Redesigning a nanobody against a bacterial cupin

A tyrosine sits just after a run of acidic residues in a loop of our target, a cupin domain protein from Coriobacteriia. Nearby strands carry a mix of hydrophobic and polar side chains.

Target sequence: MGLRNLPTDVARTLTSLIDDAEPGRISSCSLTRLSDACQITLLSFAAGESVSDEEYPADTMYYLLEGCASITFAQEGRAPVPLAAGEVFLVPAGVRHAVEPAGAIKLLQLSL

Starting nanobody: DVQLVESGGGLVQPGGSLRLSCAASGFTSPPKYMGWFRQAPGKEREFIGAISEDGKTKYYADSEQGRFTISRDNSKNTLYLQMNSLRPEDTAVYYCAKLKYGFRGDYGDNDVEYWGQGTLVTVSS

Here is the predicted structure of the unmutated complex.
Amino acid sequence: MGLRNLPTDVARTLTSLIDDAEPGRISSCSLTRLSDACQITLLSFAAGESVSDEEYPADTMYYLLEGCASITFAQEGRAPVPLAAGEVFLVPAGVRHAVEPAGAIKLLQLSL
Amino acid sequence: DVQLVESGGGLVQPGGSLRLSCAASGFTSPPKYMGWFRQAPGKEREFIGAISEDGKTKYYADSEQGRFTISRDNSKNTLYLQMNSLRPEDTAVYYCAKLKYGFRGDYGDNDVEYWGQGTLVTVSS
């Protein structure tokens, strides 16, 4: 297991490692190899984009780097969790959820 | 039997465009997550992008922003890749795939449920 696409010469912010996604798109930059069990990814959402109805076999951490978002759940009656820049939230394995930005965002996703 | 069959590959000059198609058959309902990958000679297969069931959410590897567009037509069970401003480094075998999971930052072999056979794109003068 190894890390990739990270600086080894000068320190940089995570937000500087991925460009803003073009309108109508979500873009990604993987920090781990395709064959790794652990996945660490930078994501950039253009305004108006979202990820819905996600369920992963591994625990998944969302660390919001830029912008504002909510995590919402398929479970009836469960309140959305607001997420501001600098905040983290863990979605346990098997929990169906969505990521609902309020405008453009950048986030770090980690699945173990 | 589930089958994914790519078509539309061929020889194109630099700066040109191609539209690839992937006909999906054998599914009882439209595949939920579909994607495109490519493998250049001597390189590992790499993710290009993915699209949601309803076609509204499109997900691209950062390296391919702006030149490629994924779309789907569920009435024809067909996935498309529009490639513009082609460069010699885009020369590769392009693969259609049915993905096991929703959007992730990247997809490994364990994230793909079915692969197509591939279609060759050659960008050369």

Each round mutates the parent sequence, meaning the best design so far. Residues are numbered sequentially along each chain, without an antibody numbering scheme, and CDR1, CDR2 and CDR3 are the nanobody's variable loops. All structures and outcomes here are model predictions, and none has been checked by experiment.

Round 1. The first mutation, G105->A, adds a methyl group in CDR3. The starting design has no reliable placement on the target, so the glycine's contacts are unknown. The predicted effect is negative. The variant cannot be placed either, though one possibility is that the loop needs glycine's flexibility or small size.

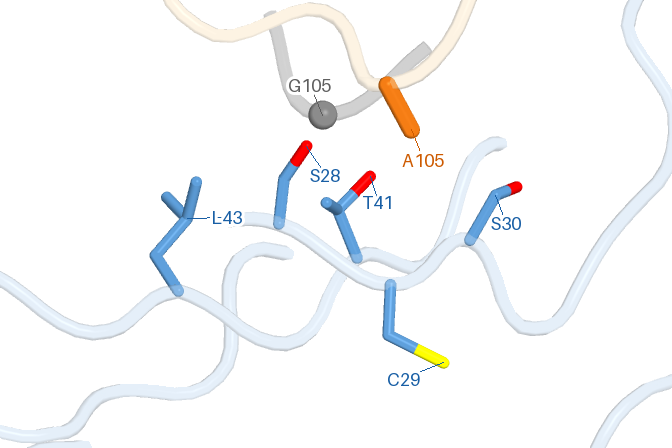
G105->A, with the old residue in gray, the new one in orange, and target S28, C29, S30, T41 and L43 in blue. Dashes in these pictures mark polar contacts in a single prediction; the text goes by what most predictions agree on, which may be fewer bonds.

Round 2. R104->H replaces a CDR3 arginine whose partners are likewise unknown. Predicted binding is unchanged. The pose stays uncertain, but trading a long cation for a mostly neutral ring at no cost suggests that the charge contributes little.

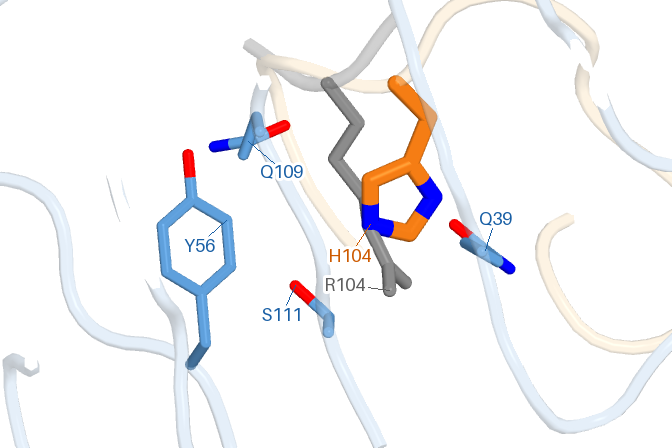
R104->H shown with target Q39, Y56, Q109 and S111.

Round 3. G105->T puts a branched, polar side chain on the CDR3 glycine, which still has no defined contacts. The variant comes out behind in the prediction. No trustworthy interface explains why, but threonine, like alanine, may restrict the shapes the loop can take.

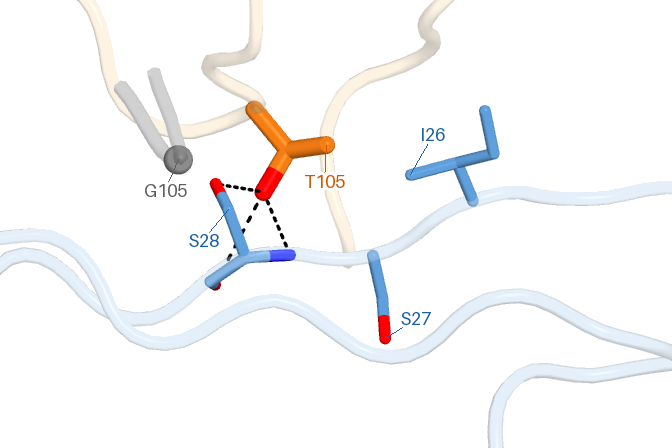
G105->T with target I26, S27 and S28, the old binder laid onto the new pose.

Round 4. F103->Q exchanges an aromatic CDR3 residue, with no known partners, for a polar amide. This is predicted to impair binding. The placement remains unresolved, so a preference for hydrophobic character here is only a guess.

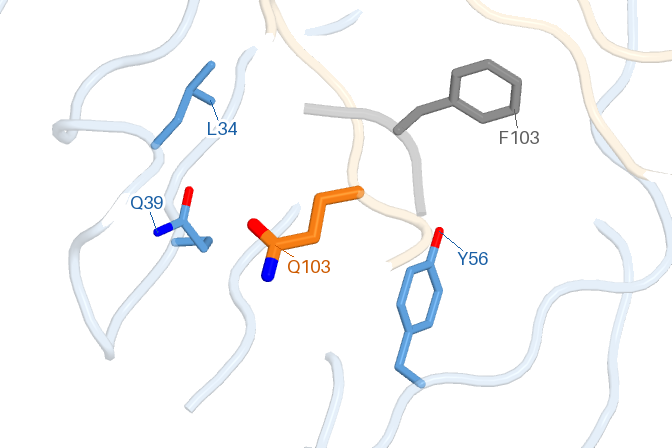
F103->Q with target L34, Q39 and Y56, the old binder superimposed on the new pose.

Round 5. D106->N removes a negative charge from CDR3 while keeping nearly the same shape. The aspartate has no assignable contacts. The mutation is predicted to boost binding and enters the parent sequence. The nanobody now takes a credible pose, with its N106 resting against target S30. That modest contact hardly explains the gain, but a neutral amide may be cheaper to shield from water than a carboxylate.

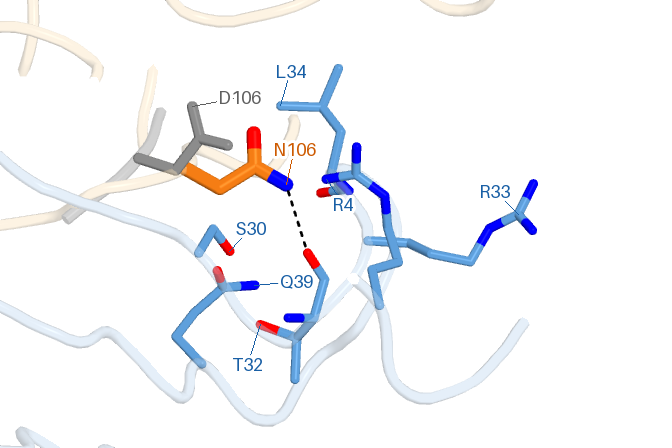
D106->N shown with target S30, T32, R33, L34 and Q39.

Round 6. Y59->R changes a CDR2 tyrosine that lies against target I26. Predicted binding is sharply reduced, and the nanobody loses its defined placement. With CDR3 as it stands, the pose may depend on the ring's contact with that hydrophobic strand residue.

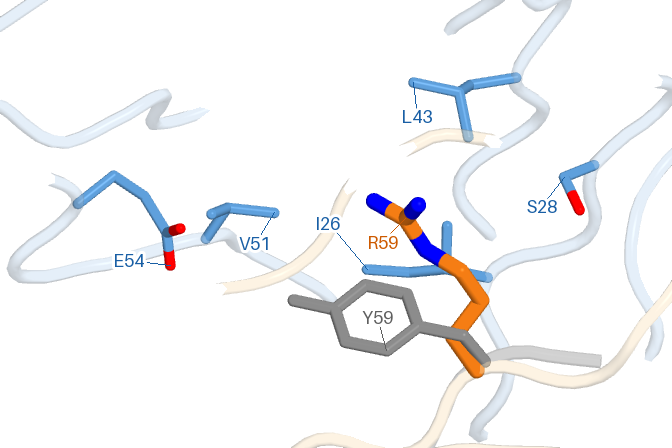
Y59->R shown with target I26, S28, L43, V51 and E54.

Round 7. N106->Q lengthens the CDR3 amide that touches target S30 by one carbon. The prediction shows essentially no change, so asparagine stays. Glutamine reaches target L34 and T41 as well as S30, and binder E64 gains a salt bridge to target R25. Either neutral amide seems acceptable, and the extra contacts bring no evident benefit.

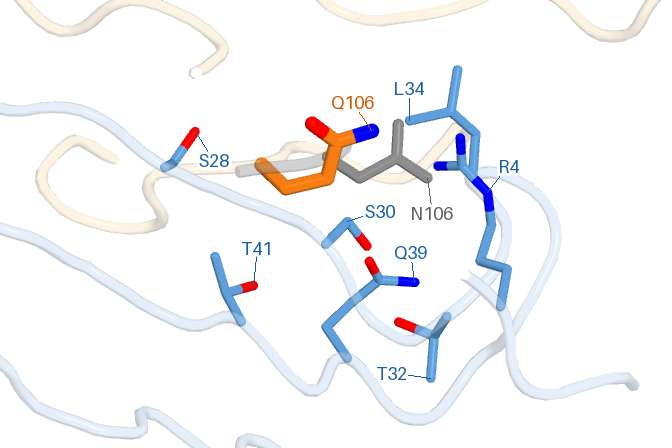
N106->Q shown with target S28, S30, L34, Q39 and T41.

Round 8. G102->Y installs a large ring at a CDR3 glycine that just brushes target E54. The predicted effect is strongly negative. No dependable pose remains, perhaps because the loop has no room for the ring or relies on a bend that glycine makes easily.

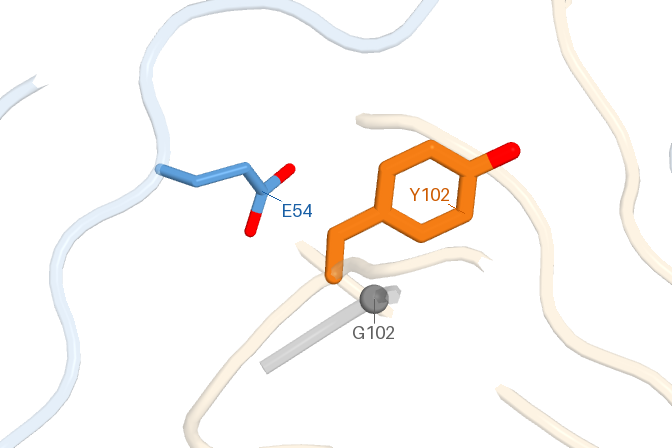
G102->Y with target E54, the variant laid onto the parent's pose.

Round 9. K32->R in CDR1 comes together with G105->T in CDR3. The lysine grazes target D53, and the glycine lightly touches target S28 and T41. The pair is predicted to diminish binding. Binder R32 and E64 form salt bridges to target D53 and R25, respectively, while the threonine skims target T41 and Q109. However, binder Y33 loses its hydrogen bond to target E54, and binder F103 leaves target L43. Round 3 makes threonine a suspect, although the two mutations are not separated here.

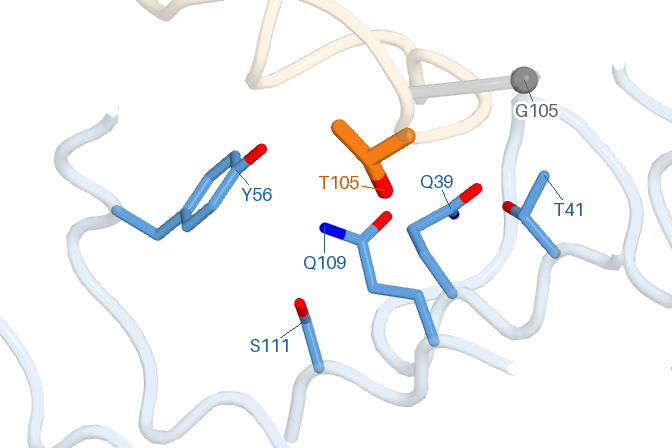
G105->T with target Q39, T41, Y56, Q109 and S111, the old binder laid onto the new pose.

Round 10. R104->N shortens and neutralizes the CDR3 arginine, which makes only glancing contact with target Q39, T41, Y56, Q109 and S111. The variant comes out level in the prediction and is not kept. Asparagine finds no stable partner, and binder F103 no longer leans on target E54. As in round 2, the arginine appears dispensable.

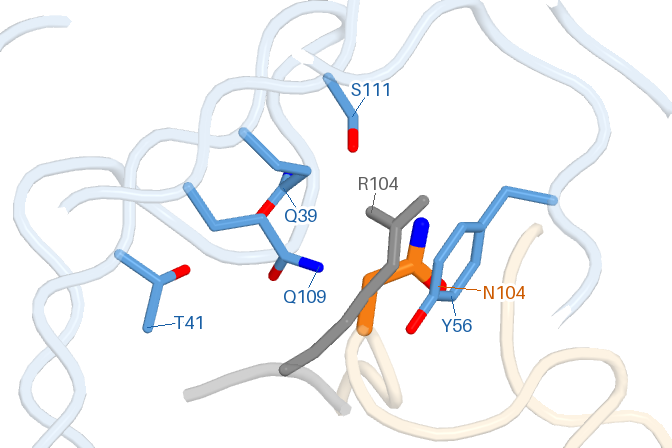
R104->N shown with target Q39, T41, Y56, Q109 and S111.

Round 11. K58->I in CDR2 is paired with G105->S in CDR3. The lysine's backbone hydrogen-bonds to that of target I26, while the glycine sits at the edge of target S28 and T41. Predicted binding is reduced, and the pose becomes uncertain. Either mutation could be responsible, though the result fits the earlier losses on replacing this glycine.

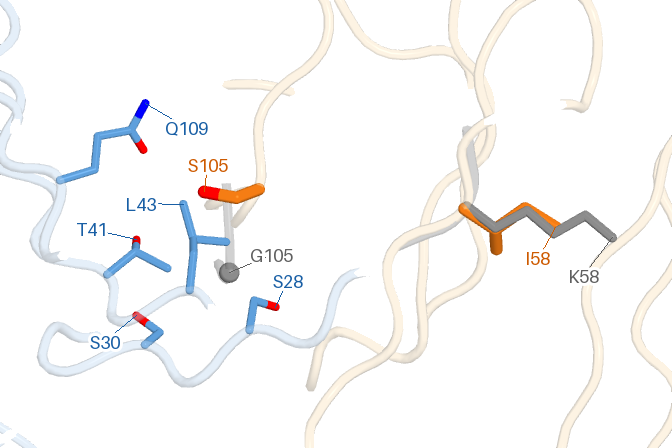
G105->S and K58->I with target S28, S30, T41, L43 and Q109, the variant laid onto the parent's pose.

Round 12. F103->L and N106->L put two leucines into CDR3. The phenylalanine lies against target L43, F45, V51 and E54, and the asparagine against target S30. The predicted effect is neutral, so the parent sequence stands. Binder L103 only brushes target E54, while binder L106 meets target C29, S30 and T41. Binder E44 and E64 gain salt bridges to target R4 and R25, but binder Y33 loses its hydrogen bond to target E54. Gains and losses may cancel.

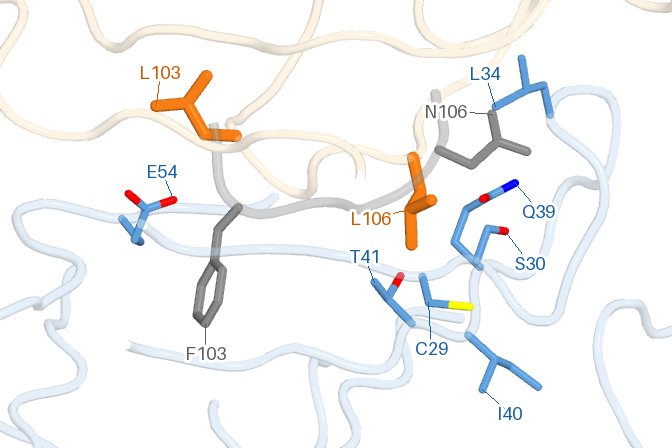
F103->L and N106->L shown with target C29, S30, L34, T41 and E54.

Round 13. F103->L now comes alone, again replacing the ring that contacts target L43, F45, V51 and E54. It comes out ahead in the prediction and is carried forward. The leucine makes a backbone hydrogen bond to target E54, suggesting that a smaller hydrophobic residue lets the main chain settle more favorably. The comparison also implies that N106->L offsets this benefit in round 12.

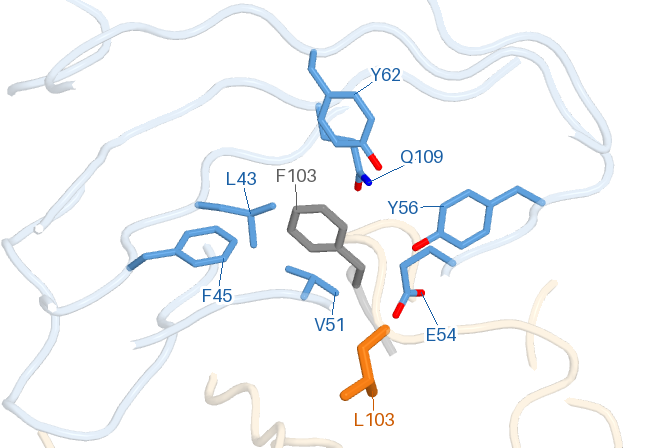
F103->L shown with target L43, F45, V51, E54 and Y56.

Round 14. Y33->H in CDR1 accompanies G102->T in CDR3. The tyrosine now has only faint contact with target S52 and E54, and the glycine with target E54 and Y56. Together they are predicted to impair binding severely. Histidine has no lasting partner, while threonine presses against target E54 and hydrogen-bonds to it. Those contacts do not explain so large a loss. Removing the glycine may strain the loop, as suspected in round 8, but the histidine could also contribute.

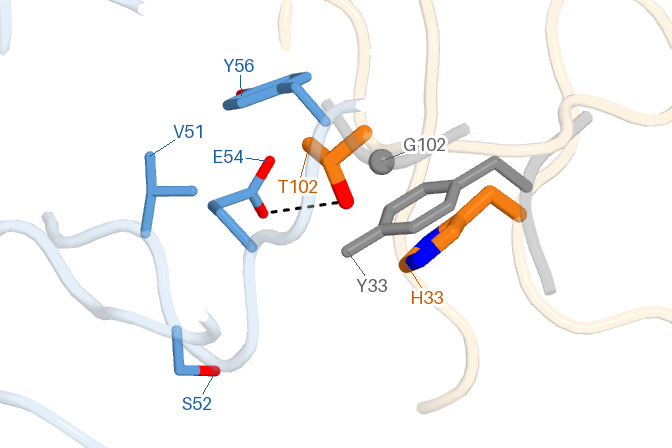
Y33->H and G102->T shown with target V51, S52, E54 and Y56.

Round 15. Y59->R in CDR2 is combined with R104->I in CDR3. In the current parent sequence, the tyrosine covers target I26, L43 and V51, while binder R104 rests on target Y56 and hydrogen-bonds to target S111. Predicted binding is greatly improved, and both mutations are kept. Binder I104 nestles among target L43, F45, V51 and Y62, with backbone hydrogen bonds to target E54 and Q109. Binder R59 lies along target I26 and hydrogen-bonds to target S28. Elsewhere, binder Y33 hydrogen-bonds to the backbone of target D53, binder L103 meets target V51, and binder G105 makes a backbone hydrogen bond to target Y56, although binder D109 loses its backbone pairing with target L34. Isoleucine plausibly takes over hydrophobic surface from the tyrosine, which could explain why Y59->R fares so differently than in round 6. Neither mutation is tested alone in this background, so the credit belongs to the pair.

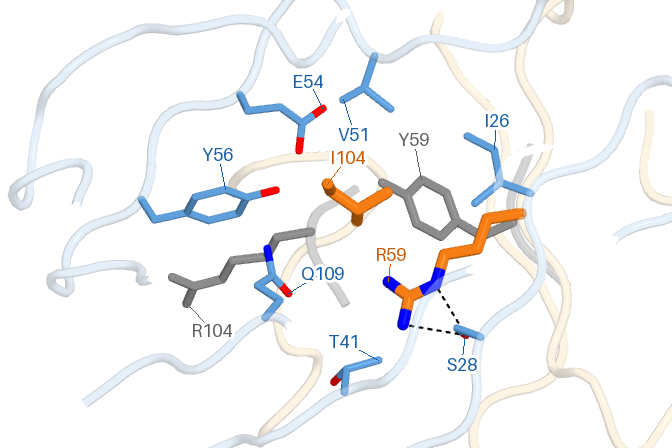
Y59->R and R104->I shown with target I26, S28, V51, E54, Y56 and Q109.

Round 16. T57->M lengthens a CDR2 residue that lightly contacts target I26, E49 and S50. The mutation is predicted to diminish binding and is dropped. Methionine settles against target V51 and S52, which does not account for the loss. It may crowd a region that CDR3 already occupies.

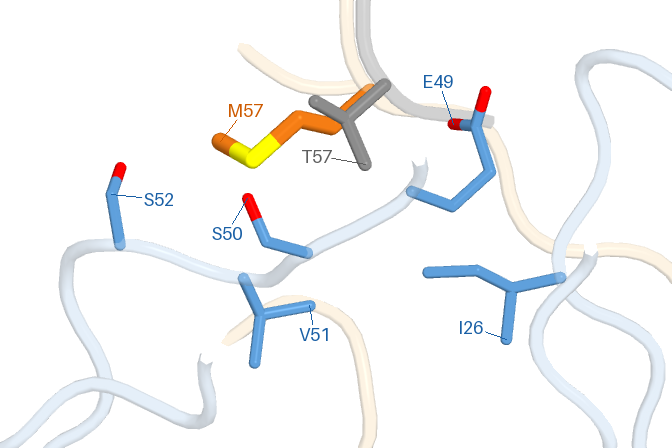
T57->M shown with target I26, E49, S50, V51 and S52.

The best design is the one from round 15, carrying Y59->R, F103->L, R104->I and D106->N. It comes out far ahead of the start in the prediction, with a confidently modelled interface.

Final sequence: DVQLVESGGGLVQPGGSLRLSCAASGFTSPPKYMGWFRQAPGKEREFIGAISEDGKTKRYADSEQGRFTISRDNSKNTLYLQMNSLRPEDTAVYYCAKLKYGLIGNYGDNDVEYWGQGTLVTVSS

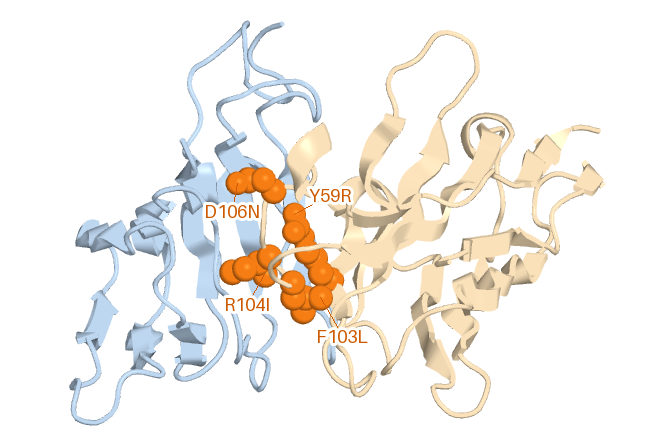
The final complex, with the target in pale blue, the binder in pale orange, and the side chains that differ from the start as orange spheres.

What does this target want from a binder? The predictions favor a CDR3 that brings aliphatic side chains to the hydrophobic patch of target L43, F45, V51 and Y62. Binder I104 covers that patch with L103 beside it, while the loop makes backbone hydrogen bonds to target E54, Y56 and Q109. At binder position 106 they favor a neutral amide, and the final asparagine touches target Q39 and hydrogen-bonds to target S111. Binder Y101 lies against the target's loop tyrosine, Y56, and its neighbor P57.

A second modelled anchor is the target strand containing I26 and S28, which pairs backbone to backbone with binder K58, Y60 and D62. Arginine at binder position 59 is favored only in the design that also has L103 and I104. Around these anchors, binder K32 and E44 form salt bridges to target D53 and R33, although the lysine also sits near the like charge of target R96. Binder Y33 reaches the backbone of target D53, and framework residue F37 rests on target L34.

The predictions argue for keeping glycine at binder positions 102 and 105, since every variant that replaces either one falls behind. They also disfavor glutamine at binder position 103, aspartate at 106 and methionine at 57. Added salt bridges do not reliably improve predicted binding, so the favored priorities are to cover the hydrophobic patch and preserve the backbone hydrogen bonds around it.